The target, a bacterial response regulatory domain-containing protein: MGANPRNQELLSAFVQRMGYEAVRADDLDAVDDILDHRLNIKIALVDVTGFDQGVWQRCARLHGQGIPLLVISPKQSAAIRKMSFSHGAQAVLVKPLGMRELADMIHGFMQA

The starting binder, an antibody Fv: VH: QVHLVQSGAEVKKPGASVKVSCKASGYNSIVNQVHWVRQAPGQRLEWMGWIAIYTGKIRYSQKFQDRVTITRDTSASTAYMELSSLRSEDTAVYYCALNALDLGNGISDIWGQGTMVTVSS VL: DIVMTQSPDSLAVSLGERATINCKSSQNLLNSGTKKNHLAWYQQKPGQPPKLLFYWASTRASGVPDRFSGSGSGTDFTLTISSLQAEDVAVYYCHQDLNQRETFGGGTKVEIK

The site spans two target helices, one carrying Glu9 to Met18 and the other Met99 to His107, along with the Gly19–Tyr20 loop and a strand bearing Ala22 and Arg24. Binder residues take the prefix H: (heavy) or L: (light), and target residues have none. Numbering runs sequentially along each chain, not by an antibody scheme.

Every structure here is computed, and every effect comes from comparing predicted interfaces, so nothing is measured. Each mutant is judged against the parent sequence, the best design so far.

## Mutant 1: facing Met18 and Gly19

In CDR-H2, H:Trp50 rests on Gly19 and H:Ala52 on Met18. What do H:Trp50Phe and H:Ala52Gly do to predicted binding?

Result: Decline, and a steep one. The mutant has no reliable pose. Both mutations remove bulk, which may leave gaps against the target, and glycine could also loosen the loop.

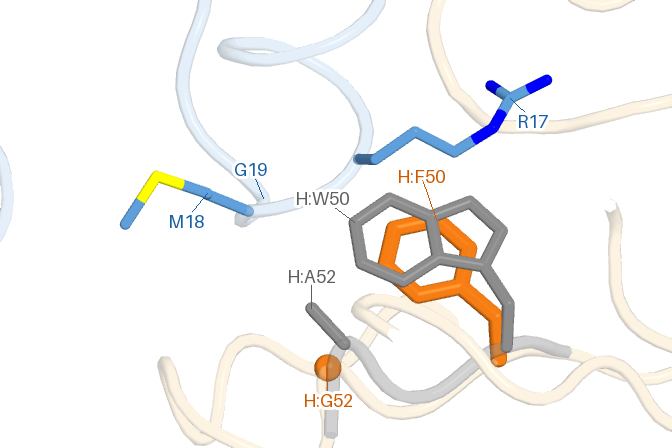
H:Ala52Gly and H:Trp50Phe, laid onto the parent's pose near Arg17, Met18 and Gly19, with old side chains gray, new ones orange and target residues blue. Throughout, dashed lines are the polar contacts of just the one model drawn; only those that persist from model to model count as bonds in the text.

## Mutant 2: positions 32 and 54

H:Asn32 grazes Arg17, while H:Tyr54 lies against Met18, Ala103 and His107 and hydrogen-bonds to Asp104. Suppose we introduce H:Asn32Asp and H:Tyr54Asn. What happens to binding?

Result: It would probably weaken sharply. No dependable pose emerges. Asparagine is unlikely to cover the surface the ring did, though a new charge on CDR-H1 could be equally responsible.

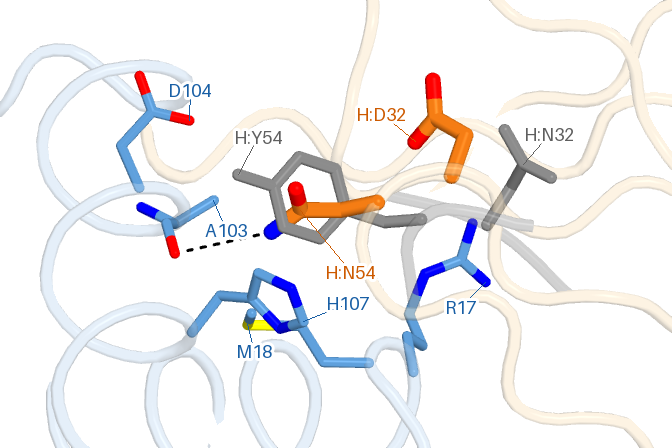
H:Tyr54Asn and H:Asn32Asp, with Arg17, Met18, Ala103, Asp104 and His107.

## Mutant 3: serine and isoleucine

H:Tyr54Ser replaces that same ring, and H:Asp102Ile changes a CDR-H3 residue that only brushes Met99. Does this mutant bind less or more avidly than the parent sequence?

Result: Far less avidly, by prediction. Its placement is too uncertain to read contacts from. Serine gives up the tyrosine's reach, but the aspartate may also help shape its loop despite hardly touching the target.

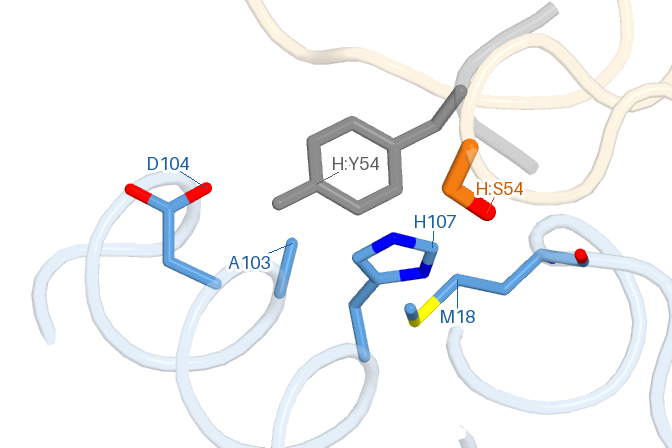
H:Tyr54Ser, with Met18, Ala103, Asp104 and His107.

## Mutant 4: tyrosine in CDR-H3

H:Leu103 nestles against Leu10, Phe14 and Met99, and L:Thr34 makes a backbone hydrogen bond with Arg24. Is H:Leu103Tyr with L:Thr34Asn an upgrade?

Result: No, it's a predicted downgrade, with no trustworthy pose. The tyrosine hydroxyl may sit poorly among these nonpolar side chains, or asparagine may alter CDR-L1. The pairing can't tell us which.

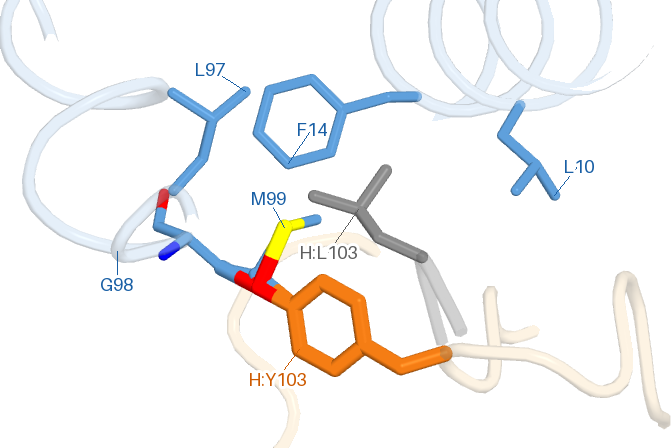
H:Leu103Tyr, with Leu10, Phe14, Leu97, Gly98 and Met99.

## Mutant 5: proline and serine

H:Ile30 leans on Arg100, near the patch of Met18, Ala103, Asp104 and His107 that H:Tyr54 covers. What verdict describes the predicted effect of H:Ile30Pro with H:Tyr54Ser?

Result: None, or close to it, so the parent sequence stays. H:Pro30 touches both Met99 and Arg100, while H:Ser54 just skims Met18 and His107. Elsewhere, L:Gln100 gains a hydrogen bond to the Gln16 backbone and H:Asn99 leaves Arg17.

The gains may offset the losses. The tyrosine is evidently replaceable in this setting, which casts suspicion on H:Asp102Ile in mutant 3.

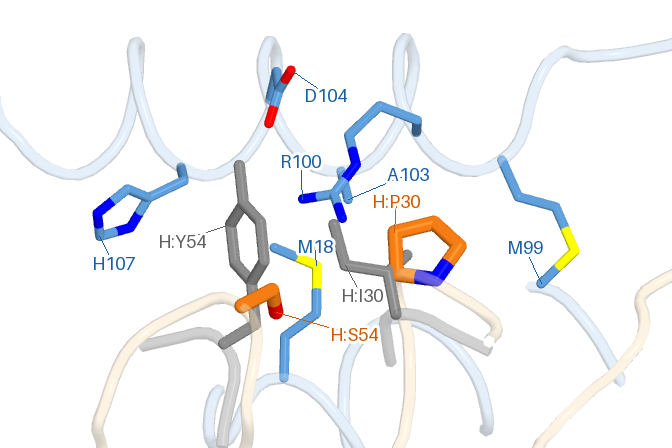
H:Tyr54Ser and H:Ile30Pro, with Met18, Met99, Arg100, Ala103, Asp104 and His107.

## Mutant 6: two isoleucines

H:Val31 sits against Phe14 and Arg17, and H:Asn105 barely reaches Arg6. If we make H:Val31Ile and H:Asn105Ile, how does binding respond?

Result: It would probably weaken a great deal, and the pose is unresolved. Position 31 may lack room for another carbon, or CDR-H3 may need a turn that asparagine adopts more easily than branched isoleucine.

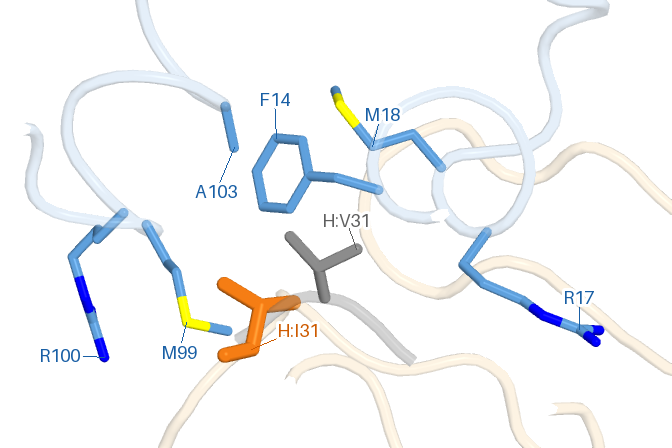
H:Val31Ile, with Phe14, Arg17, Met18, Met99, Arg100 and Ala103.

## Mutant 7: positions 57 and 103

H:Lys57 lies along Gly19 and Tyr20, and H:Leu103 meets Leu10, Phe14 and Met99. With H:Lys57Ile and H:Leu103Phe, is binding less or more avid?

Result: More avid in the prediction, and this becomes the parent sequence. H:Ile57 keeps the lysine's contacts without its charge. H:Phe103 keeps the leucine's and extends to Leu97 and Leu102. H:Leu101 also picks up Leu10, while H:Asn99 loses Arg17.

A ring without tyrosine's hydroxyl plausibly fills this hydrophobic pocket well, although the two mutations share the credit.

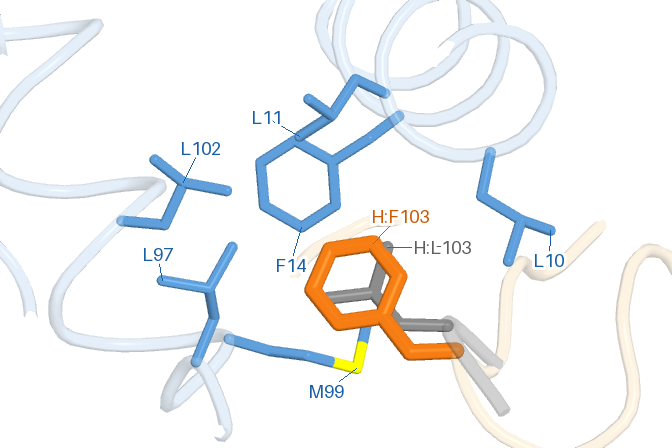
H:Leu103Phe, with Leu10, Leu11, Phe14, Leu97, Met99 and Leu102.

## Mutant 8: lysine and leucine

H:Tyr54Lys swaps the ring that bonds to Asp104 for a positive charge. H:Phe103Leu restores the starting residue in the Leu10–Phe14–Met99 pocket. Is the pair an upgrade?

Result: No, it's a large predicted downgrade, without a convincing pose. The reversion presumably costs some packing, but the starting design accommodates leucine. Lysine may therefore add to the damage, fitting poorly against Met18 and His107 despite the nearby acid.

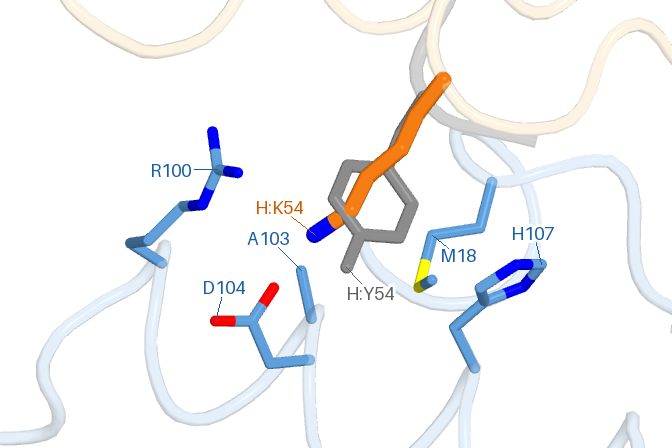
H:Tyr54Lys, laid onto the parent's pose near Met18, Arg100, Ala103, Asp104 and His107.

## Mutant 9: the light chain's edge

L:Lys35 lies against Arg24 and forms a salt bridge with Asp26, while L:Trp56 covers Glu9 and Ala13. What is the predicted consequence of L:Lys35Met and L:Trp56His?

Result: Decline. L:Met35 finds no lasting contact. L:His56 touches and hydrogen-bonds to Glu9 but gives up Ala13. The new bond apparently cannot repay a lost salt bridge and a smaller ring.

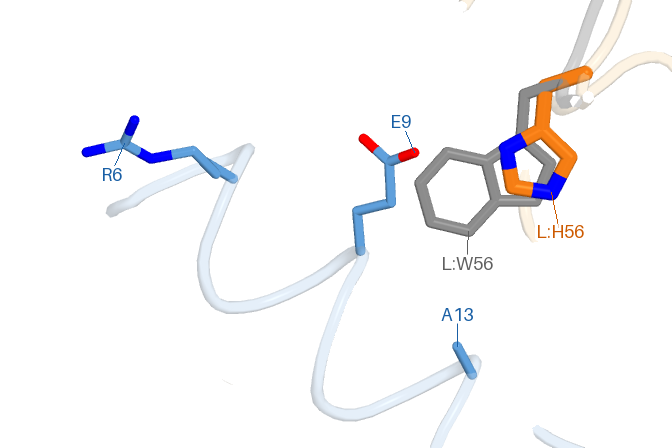
L:Trp56His, with Arg6, Glu9 and Ala13.

## Mutant 10: polar side chains in CDR-H3

H:Phe103 contacts Leu10, Phe14, Leu97, Met99 and Leu102, and H:Ile107 rests on Ala13 and Arg17. Suppose H:Phe103Asn and H:Ile107Thr go in. What becomes of binding?

Result: It would probably fall steeply, and the complex can't be placed with confidence. Both replacements are smaller and more polar, so they likely bury less nonpolar surface.

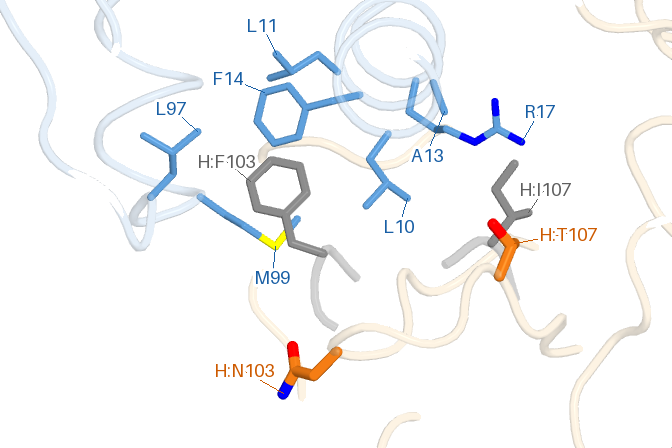
H:Phe103Asn and H:Ile107Thr, laid onto the parent's pose near Leu10, Ala13, Phe14, Arg17 and Met99.

## Mutant 11: two aromatic rings

H:Ile57 sits on Gly19 and Tyr20, and H:Asp102 has only a glancing contact with Met99. Do H:Ile57Phe and H:Asp102Tyr make binding less or more avid?

Result: Much less avid, as modelled, with no settled pose. Either ring could crowd its surroundings. As in mutant 3, removing H:Asp102 accompanies a large drop, hinting at a role that its target contacts don't explain.

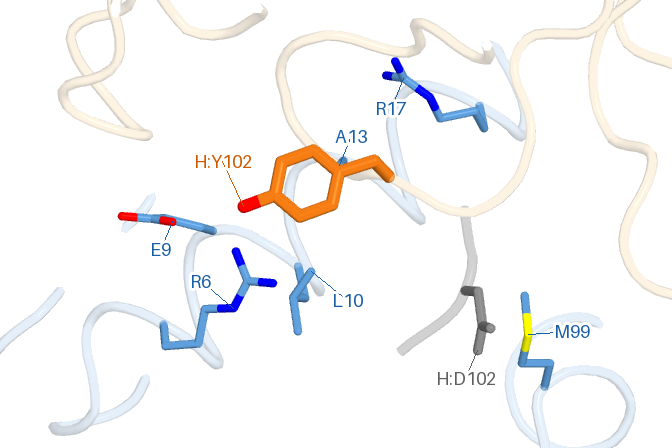
H:Asp102Tyr, laid onto the parent's pose near Glu9, Leu10, Ala13, Arg17 and Met99.

## Mutant 12: small changes in CDR-L1

L:Asn31 hardly reaches Gln16, and L:Gly33 hydrogen-bonds with Arg24, backbone to backbone. Is L:Asn31Asp with L:Gly33Ala an upgrade?

Result: Yes, it's a predicted upgrade and the new parent sequence. L:Asp31 hydrogen-bonds to Gln16. L:Ala33 makes backbone hydrogen bonds with Ser12 and Arg24 and touches Ala22. Together, a charged acceptor and an added methyl may seat the loop more snugly.

The shift spreads. H:Gln33 moves its backbone partner from Gln16 to Arg17, H:Arg59 bonds to the Gly19 backbone, H:Leu101 trades Leu10 for Arg17, and L:Trp56 slips off Glu9.

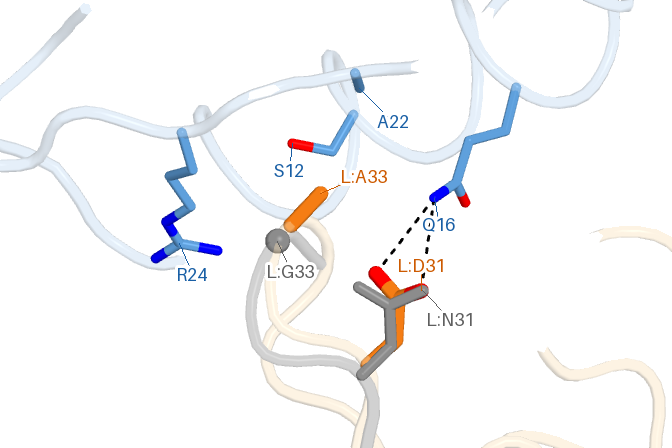
L:Gly33Ala and L:Asn31Asp, with the old binder laid onto the new pose near Ser12, Gln16, Ala22 and Arg24.

## Mutant 13: around Arg17

H:Leu101 lies across Ala13, Phe14 and Arg17, while L:Asp97 in CDR-L3 just grazes Arg17. What verdict fits the predicted effect of H:Leu101Phe and L:Asp97Glu?

Result: Improvement, and both mutations join the parent sequence. H:Phe101 keeps the old contacts and adds Leu10. L:Glu97 forms a salt bridge with Arg17, and H:Gln33 gains a hydrogen bond to that side chain. Extra reach probably helps at both positions, though neither is tested alone.

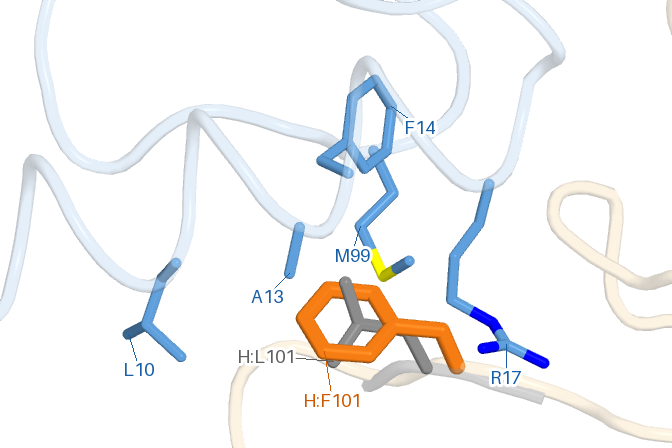
H:Leu101Phe, with Leu10, Ala13, Phe14, Arg17 and Met99.

## Mutant 14: positions 33 and 55

H:Gln33 hydrogen-bonds to the backbone and side chain of Arg17. H:Thr55 bonds to the Met18 backbone and tucks against Met18, Tyr20 and His107. What would H:Gln33Trp and H:Thr55Leu do to binding?

Result: It would probably weaken greatly, and no credible pose appears. Both mutations put bulk in place of a compact polar group, likely leaving target backbone atoms without hydrogen-bond partners.

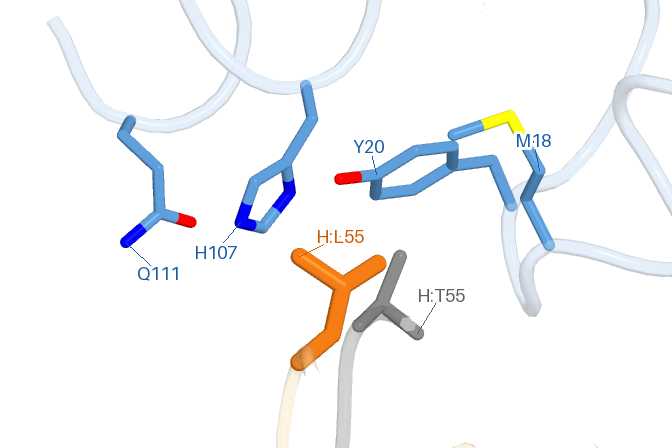
H:Thr55Leu, laid onto the parent's pose near Met18, Tyr20, His107 and Gln111.

## Mutant 15: a ring on each chain

H:Ile57 contacts Gly19 and Tyr20, while L:Ala33 touches Ala22 and makes backbone hydrogen bonds with Ser12 and Arg24. Does H:Ile57Phe with L:Ala33Tyr bind less or more avidly?

Result: Far less avidly, the prediction says. H:Phe57 retains the isoleucine's contacts, but L:Tyr33 meets only Val23. Arg17 loses its salt bridge with L:Glu97, its side-chain bond with H:Gln33 and its contact with H:Ile107.

The tyrosine may wedge the light chain away. H:Phe57 isn't cleared, however, since it also appears in mutant 11.

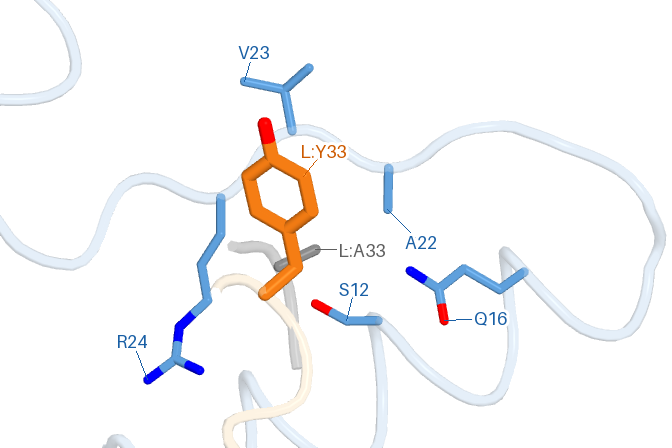
L:Ala33Tyr, with Ser12, Gln16, Ala22, Val23 and Arg24.

## What the target wants

The best design overall is mutant 13: VH: QVHLVQSGAEVKKPGASVKVSCKASGYNSIVNQVHWVRQAPGQRLEWMGWIAIYTGIIRYSQKFQDRVTITRDTSASTAYMELSSLRSEDTAVYYCALNAFDFGNGISDIWGQGTMVTVSS VL: DIVMTQSPDSLAVSLGERATINCKSSQNLLDSATKKNHLAWYQQKPGQPPKLLFYWASTRASGVPDRFSGSGSGTDFTLTISSLQAEDVAVYYCHQELNQRETFGGGTKVEIK

It carries H:Lys57Ile, H:Leu101Phe, H:Leu103Phe, L:Asn31Asp, L:Gly33Ala and L:Asp97Glu. Its predicted binding is far better than the starting design's, though the modelled interface is only moderately confident.

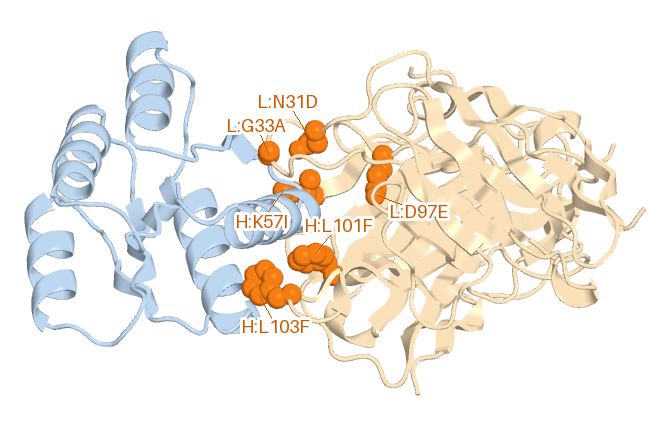
The whole final complex, with the target pale blue, the binder pale orange and side chains that differ from the start as orange spheres.

Because mutations come in pairs, single-position lessons remain inferences. The predictions favor phenylalanines at H:101 and H:103 to cover Leu10, Phe14 and their nonpolar neighbours. Around Arg17, they favor a long acid at L:97 and glutamine at H:33, with H:Ile107 packed alongside.

Along Met18 to Tyr20, they favor H:Trp50, H:Ala52 and H:Ile57 for packing and H:Thr55 for its hydrogen bond. H:Tyr54 bridges to the second helix, though serine is tolerated alongside H:Pro30. In CDR-L1, the preference is for alanine at L:33, aspartate at L:31 facing Gln16, and lysines at L:35 and L:36 near the target's acids.

The predictions argue against polar groups in the H:103 pocket, against bulk at L:33, H:33 or H:55, and against hydrophobic replacements for H:Asp102 or H:Asn105, however lightly those residues touch the target.